Substitutions in a nanobody against a TFIIEalpha/SarR/Rpc3 HTH domain-containing protein

The starting design is a 117-residue nanobody that rests its CDR loops and part of its framework against a TFIIEalpha/SarR/Rpc3 HTH domain-containing protein. Every structure and binding outcome here comes from computation, not experiment.

Target sequence: MNTYNEKEIIHYPNLRTMLMVEKILRDADKMIDREELKRRLPTKVMHQTLNLILKYLEEKGMIIDSHKGILWIYNPSPKLKKAIENAREI

Starting nanobody: QVQLVESGGGLVQAGDSLRLSCAASGRTDSLWYMGWFRQAPGKERERVASIELDDGSTDYADSVKGRFTISRDNAKRTLYLQMNTLKPEDTAVYYCAAVDDDQNPYWGQGTQVTVSS

Predicted complex (target, then binder):
Amino acid sequence: MNTYNEKEIIHYPNLRTMLMVEKILRDADKMIDREELKRRLPTKVMHQTLNLILKYLEEKGMIIDSHKGILWIYNPSPKLKKAIENAREI
Amino acid sequence: QVQLVESGGGLVQAGDSLRLSCAASGRTDSLWYMGWFRQAPGKERERVASIELDDGSTDYADSVKGRFTISRDNAKRTLYLQMNTLKPEDTAVYYCAAVDDDQNPYWGQGTQVTVSS
């Protein structure tokens, strides 16, 4: 089953849009649904484009996309996370 | 608090099978999601398979569909990953994860799977 090759014209998500979706989900503090995600985006994003971004983030283990909503699950190593926090507190 | 402990990893040859286990302990009644993730050296973590505990819905990464099966044993609070027809590209540290009703994620420490050709 083709997931990306079935359309003659597929808008590849640009990096800015992917980063905006990622940031919104990372900063949400809680599970949000697709309607809330769309409301938080600064520009309209086509439904198909948003689905591609969410599938990518889910495949990379950055989010859970469930019937209850979309949840960011962070994945930094404990060492890297602590180093970043220490550097920023000064 | 939920603790997750993976086991069952090892060194196997291409075409072999392995079964991973994830024992969950603590406040496991609040869990609604469990899943298997993997991370190969130098790569980002990726989702392998997941199960929503409310209705038993499962989902799989395209790369493992038809080869891997996620399941659970409610009586023992154990999540399983049956991995058949293993390939060298399945080599990774495999992690168990869970999410509770307060949306807190929990991660195990991982178990190494190495598939040689």

Numbering is sequential along each chain, not by an antibody scheme. In CDR1, W32 lies against target M31, S66 and K68, and Y33 against target I64. CDR2's D54 forms a salt bridge with target K68. In CDR3, V99 touches target I64 and L71, while Q103 reaches target M31 and L71. Framework F37 and W107 meet target I73, and R47 runs alongside target E58 and E59, acidic helix residues that also have binder D59 and D62 nearby.

Substitutions are always in the binder. Each trial is built on and compared with the template, the best design so far.

Trial 1. What does D54W in CDR2 do?

Result: The variant is predicted to bind far worse, and the template stays. Tryptophan cannot make aspartate's salt bridge to target K68, and its bulk may be hard to fit. No reliable pose emerges, so the cause is uncertain.

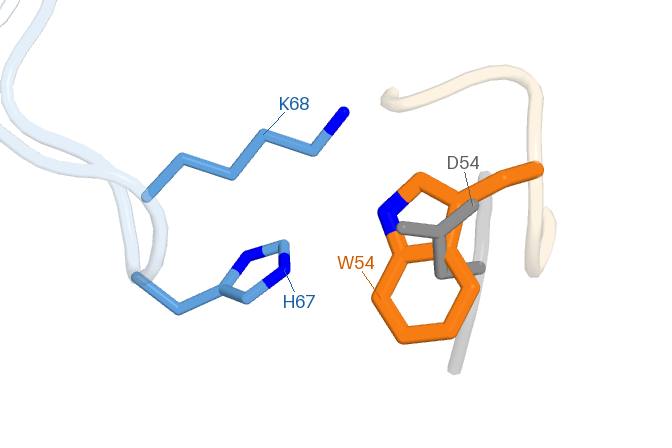
D54W near target H67 and K68, with the old side chain gray, the new one orange and target residues blue. Here and below, any dashes link polar atoms that lie close in one sampled model; the text goes by what most predictions agree on, which may be fewer bonds.

Trial 2. How do Y33L in CDR1 and V99M in CDR3 fare together?

Result: Predicted affinity decreases sharply, and neither is kept. Both original residues touch target I64, and V99 also touches target L71. The replacements are hydrophobic but differently shaped, which may spoil the fit. The variant cannot be placed with confidence, and neither substitution can be singled out.

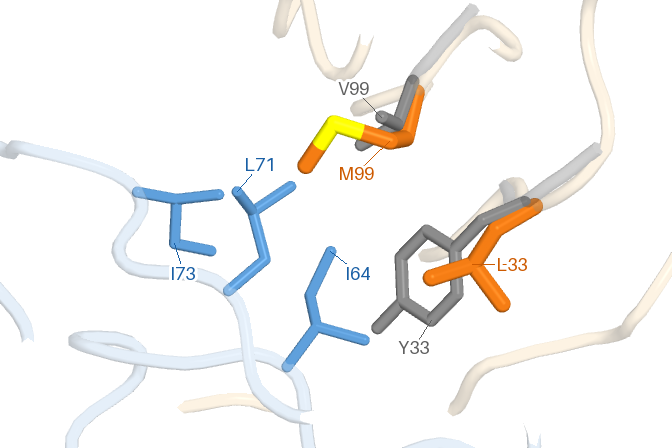
V99M and Y33L laid onto the earlier design's pose, with target I64, L71 and I73.

Trial 3. What follows from pairing Y33F with D59T in CDR2?

Result: The modelled interaction is about as strong as before, so the template stands. Phenylalanine rests on target I64 as tyrosine does, suggesting that the hydroxyl is dispensable. Threonine removes the negative charge near target E58 but finds no lasting contact.

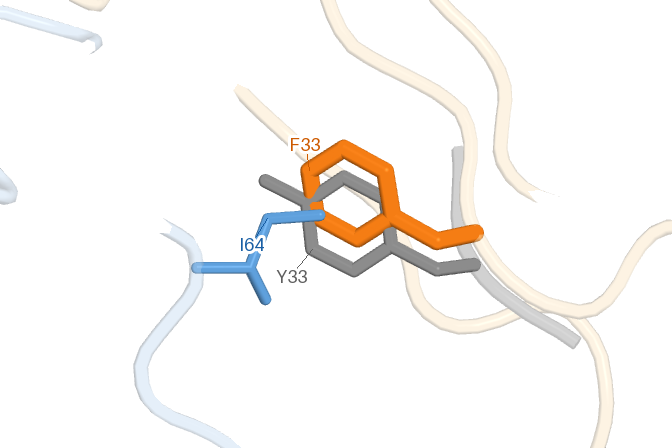
Y33F beside target I64.

Trial 4. What if Y33L comes with D55G in CDR2?

Result: This pair is predicted to bind worse and is dropped. Leucine removes the ring lying on target I64, while glycine removes a side chain that grazes target H67 and may loosen the loop. The pose is too uncertain to show which matters.

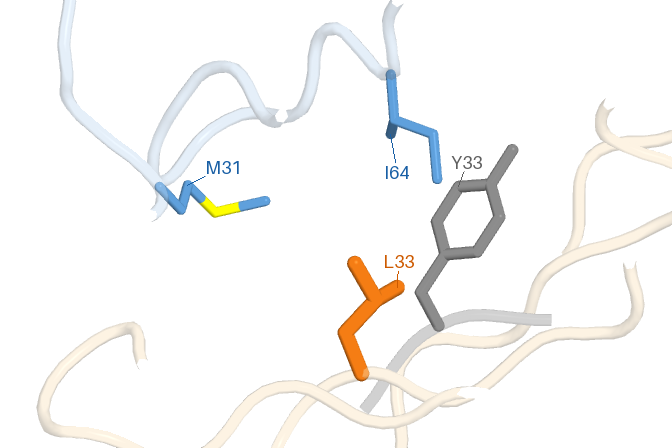
Y33L with target M31 and I64.

Trial 5. Does P105A in CDR3 make a difference?

Result: Predicted affinity is essentially unchanged, and the template remains. Proline only brushes target I73, whereas alanine settles against it, though a methyl group probably buries too little surface to matter.

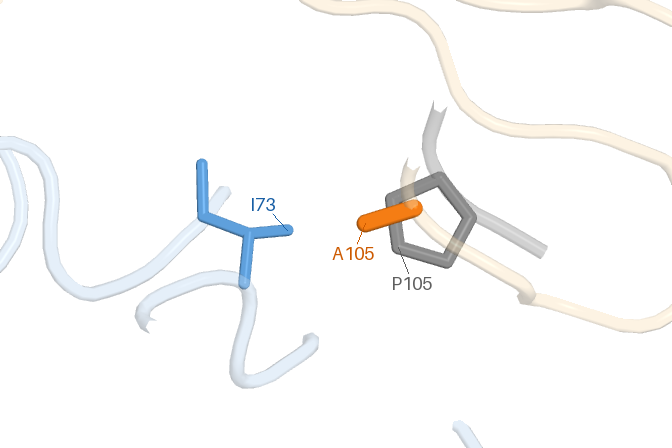
P105A beside target I73.

Trial 6. What happens with D59N?

Result: The variant is predicted to bind about as well as the template and is not adopted. Asparagine removes the like charge near target E58 but hardly reaches that residue. Neutralizing this position appears insufficient.

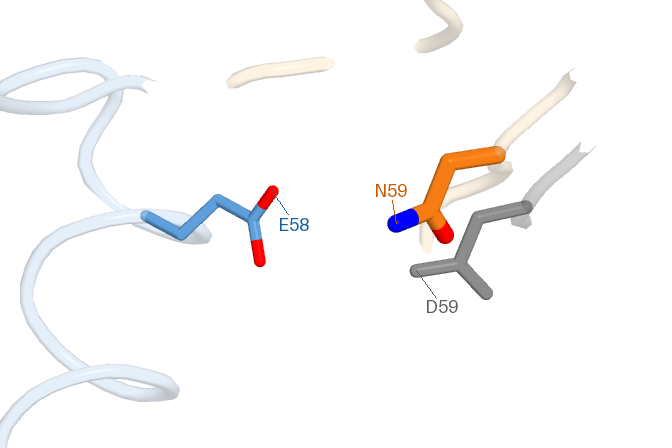
D59N beside target E58.

Trial 7. How does the design respond to Q103A in CDR3?

Result: The modelled interaction holds level, and Q103 stays. Alanine still touches target L71 but gives up glutamine's packing on target M31 and its hydrogen bond to that residue's backbone. New contacts elsewhere, including a salt bridge from binder E44 to target K60, may compensate.

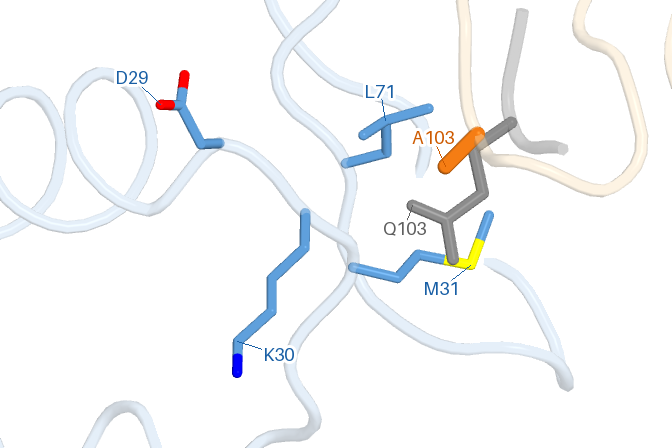
Q103A with target D29, K30, M31 and L71.

Trial 8. What comes of combining D55E in CDR2 with Y106W in CDR3?

Result: Predicted affinity increases, and both enter the template. The longer glutamate lies against target H67, which aspartate only grazes. Position 106 has no persistent target contact either way, although neighboring binder P105 and W107 gain contacts with target I73 and N75, respectively. The credit cannot be divided between the substitutions.

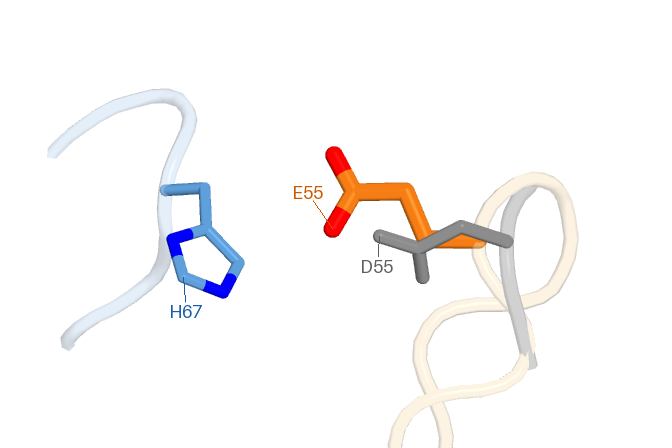
D55E beside target H67.

Trial 9. What is the effect of D59K?

Result: The modelled interaction gets stronger, and K59 is carried forward. In place of an acid facing an acid, lysine lies along target E58, forms a salt bridge with it and hydrogen bonds to the backbone of target D65. Since the neutral replacements brought no gain, positive charge and reach are the likely advantages.

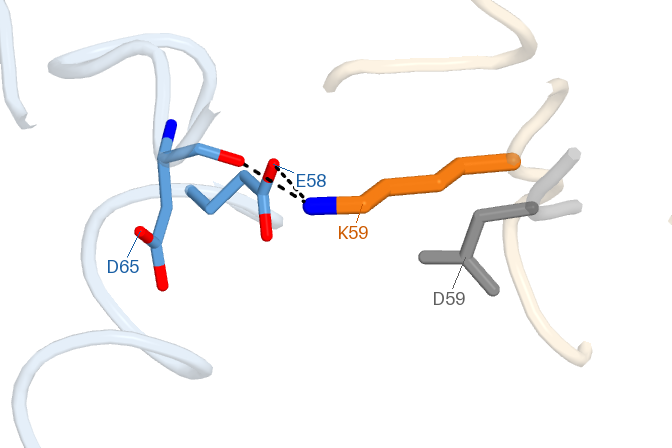
D59K with target E58 and D65.

Trial 10. How do V99Q and P105R in CDR3 perform together?

Result: The variant is predicted to bind much worse and is discarded. Glutamine keeps valine's contact with target L71 and adds target I64, while arginine lies on target I73, which proline skims. However, binder Q103 loses its packing on target M31 and L71. Polar groups may be costly on this hydrophobic surface, but neither substitution is tested alone.

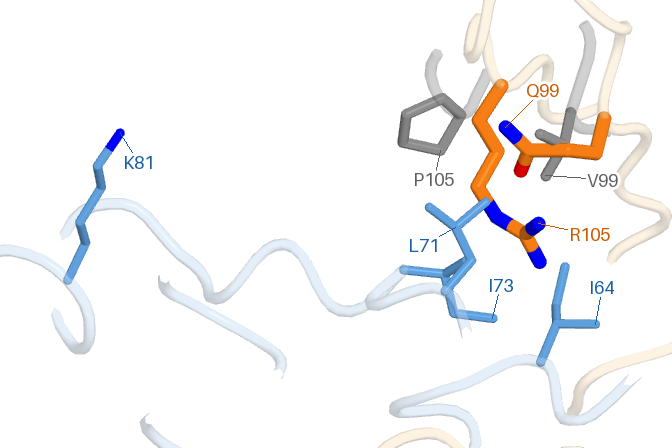
V99Q and P105R with target I64, L71, I73 and K81.

Trial 11. What does P105I do?

Result: This variant is predicted to bind better and becomes the template. Isoleucine turns proline's glancing touch into packing against target I73, plausibly burying more hydrophobic surface than alanine can. Elsewhere, binder E52 gains contact with target H67, and binder D62 forms a salt bridge with target K55.

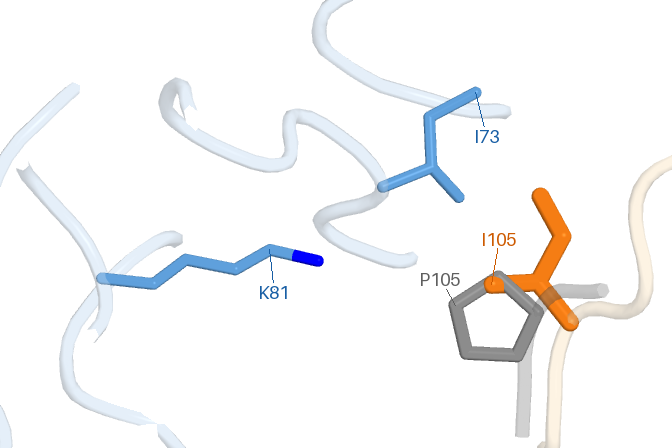
P105I with target I73 and K81.

Trial 12. What happens with Y33M?

Result: The modelled interaction gets much weaker, so tyrosine stays. Methionine still touches target I64, but binder V99 loses target L71. A flexible chain may support the surrounding packing less well than a flat ring.

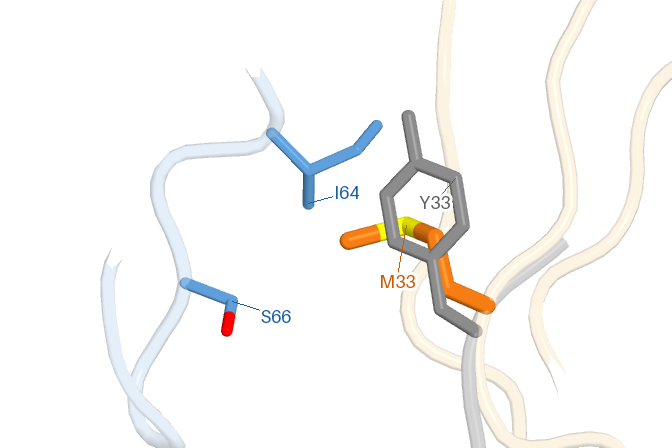
Y33M with target I64 and S66.

Trial 13. How does E55L in CDR2 compare?

Result: Predicted affinity barely moves, and E55 is retained. Glutamate both lies against target H67 and hydrogen bonds to it, while leucine keeps only the packing. That hydrogen bond seems replaceable, though a new one from binder E44 to target Y74 may offset its loss.

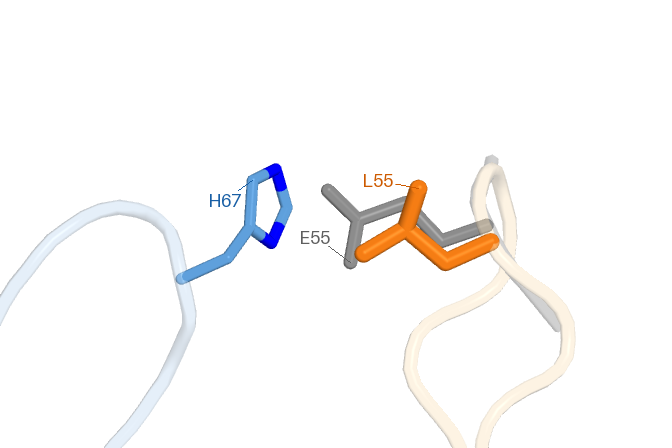
E55L beside target H67.

Trial 14. What follows from K59H with Q103M?

Result: Predicted affinity decreases steeply, leaving the template in place. Histidine, shorter and mostly uncharged, loses lysine's hold on target E58 and D65. Methionine touches target M31 and L71 but cannot supply glutamine's hydrogen bond. Because Q103A was tolerated earlier, losing lysine is the likelier cause, although this trial cannot separate them.

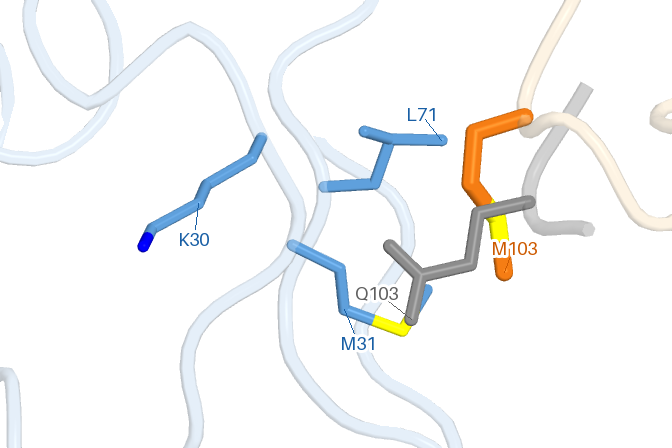
Q103M with target K30, M31 and L71.

Trial 15. What about Y33R together with E52L in CDR2?

Result: The pair is predicted to bind far worse, and neither is adopted. Arginine replaces the ring on target I64 with a charged chain. Leucine cannot reproduce glutamate's hydrogen bonds to the side chain and backbone of target H67. Either could be responsible, and no dependable pose is found.

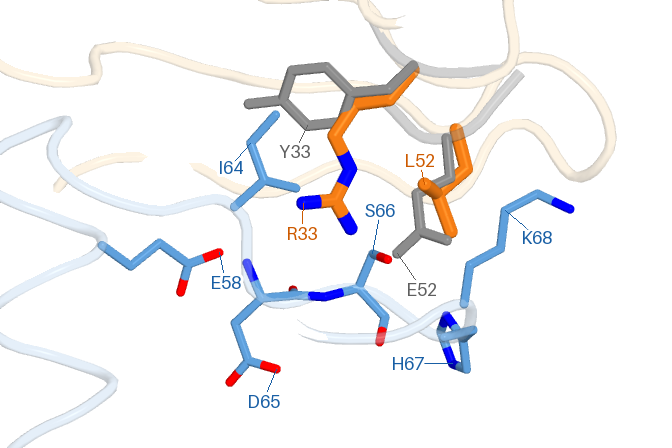
E52L and Y33R laid onto the earlier design's pose, with target E58, I64, D65, S66, H67 and K68.

Trial 16. How does Y33P fare?

Result: The modelled interaction gets far weaker, and the template is kept. Proline touches target S66 instead of I64, and binder W32 loses its packing on target M31 and S66. Proline probably both leaves a gap and distorts CDR1.

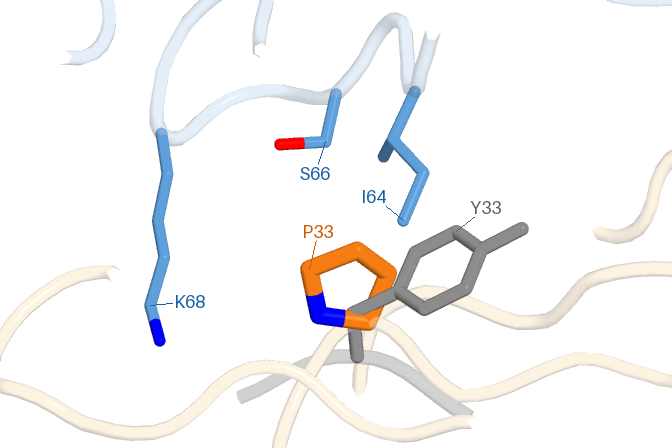
Y33P with target I64, S66 and K68.

The best design is the template from trial 11, carrying D55E, D59K, P105I and Y106W. It is predicted to bind far better than the starting design, and its interface is modelled with confidence.

Final nanobody: QVQLVESGGGLVQAGDSLRLSCAASGRTDSLWYMGWFRQAPGKERERVASIELDEGSTKYADSVKGRFTISRDNAKRTLYLQMNTLKPEDTAVYYCAAVDDDQNIWWGQGTQVTVSS

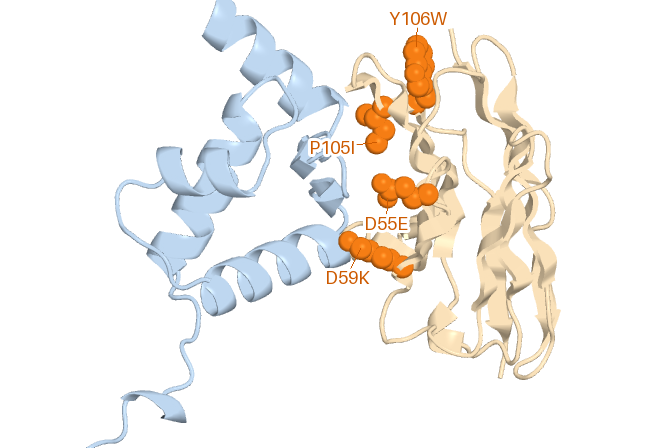
The final complex, with the target pale blue, the binder pale orange and side chains that differ from the start as orange spheres.

The predictions favor hydrophobic cover for target I64, L71 and I73: an aromatic ring at binder position 33, valine at 99 and isoleucine at 105. Binder W32 and F37 flank this patch, though neither is varied. Opposite target E58, they favor a long, positive side chain at binder position 59, with R47 alongside. Around target H67, the best design uses binder E52 for hydrogen bonds and a side chain at 55 long enough to pack, where glutamate and leucine both serve. Binder position 103 tolerates alanine, and the contribution of W106 is unresolved.

The predictions argue against nonaromatic residues at binder position 33, tryptophan at 54, and acidic or neutral replacements for K59. They also disfavor introducing glutamine at 99 together with arginine at 105, over the target's hydrophobic patch.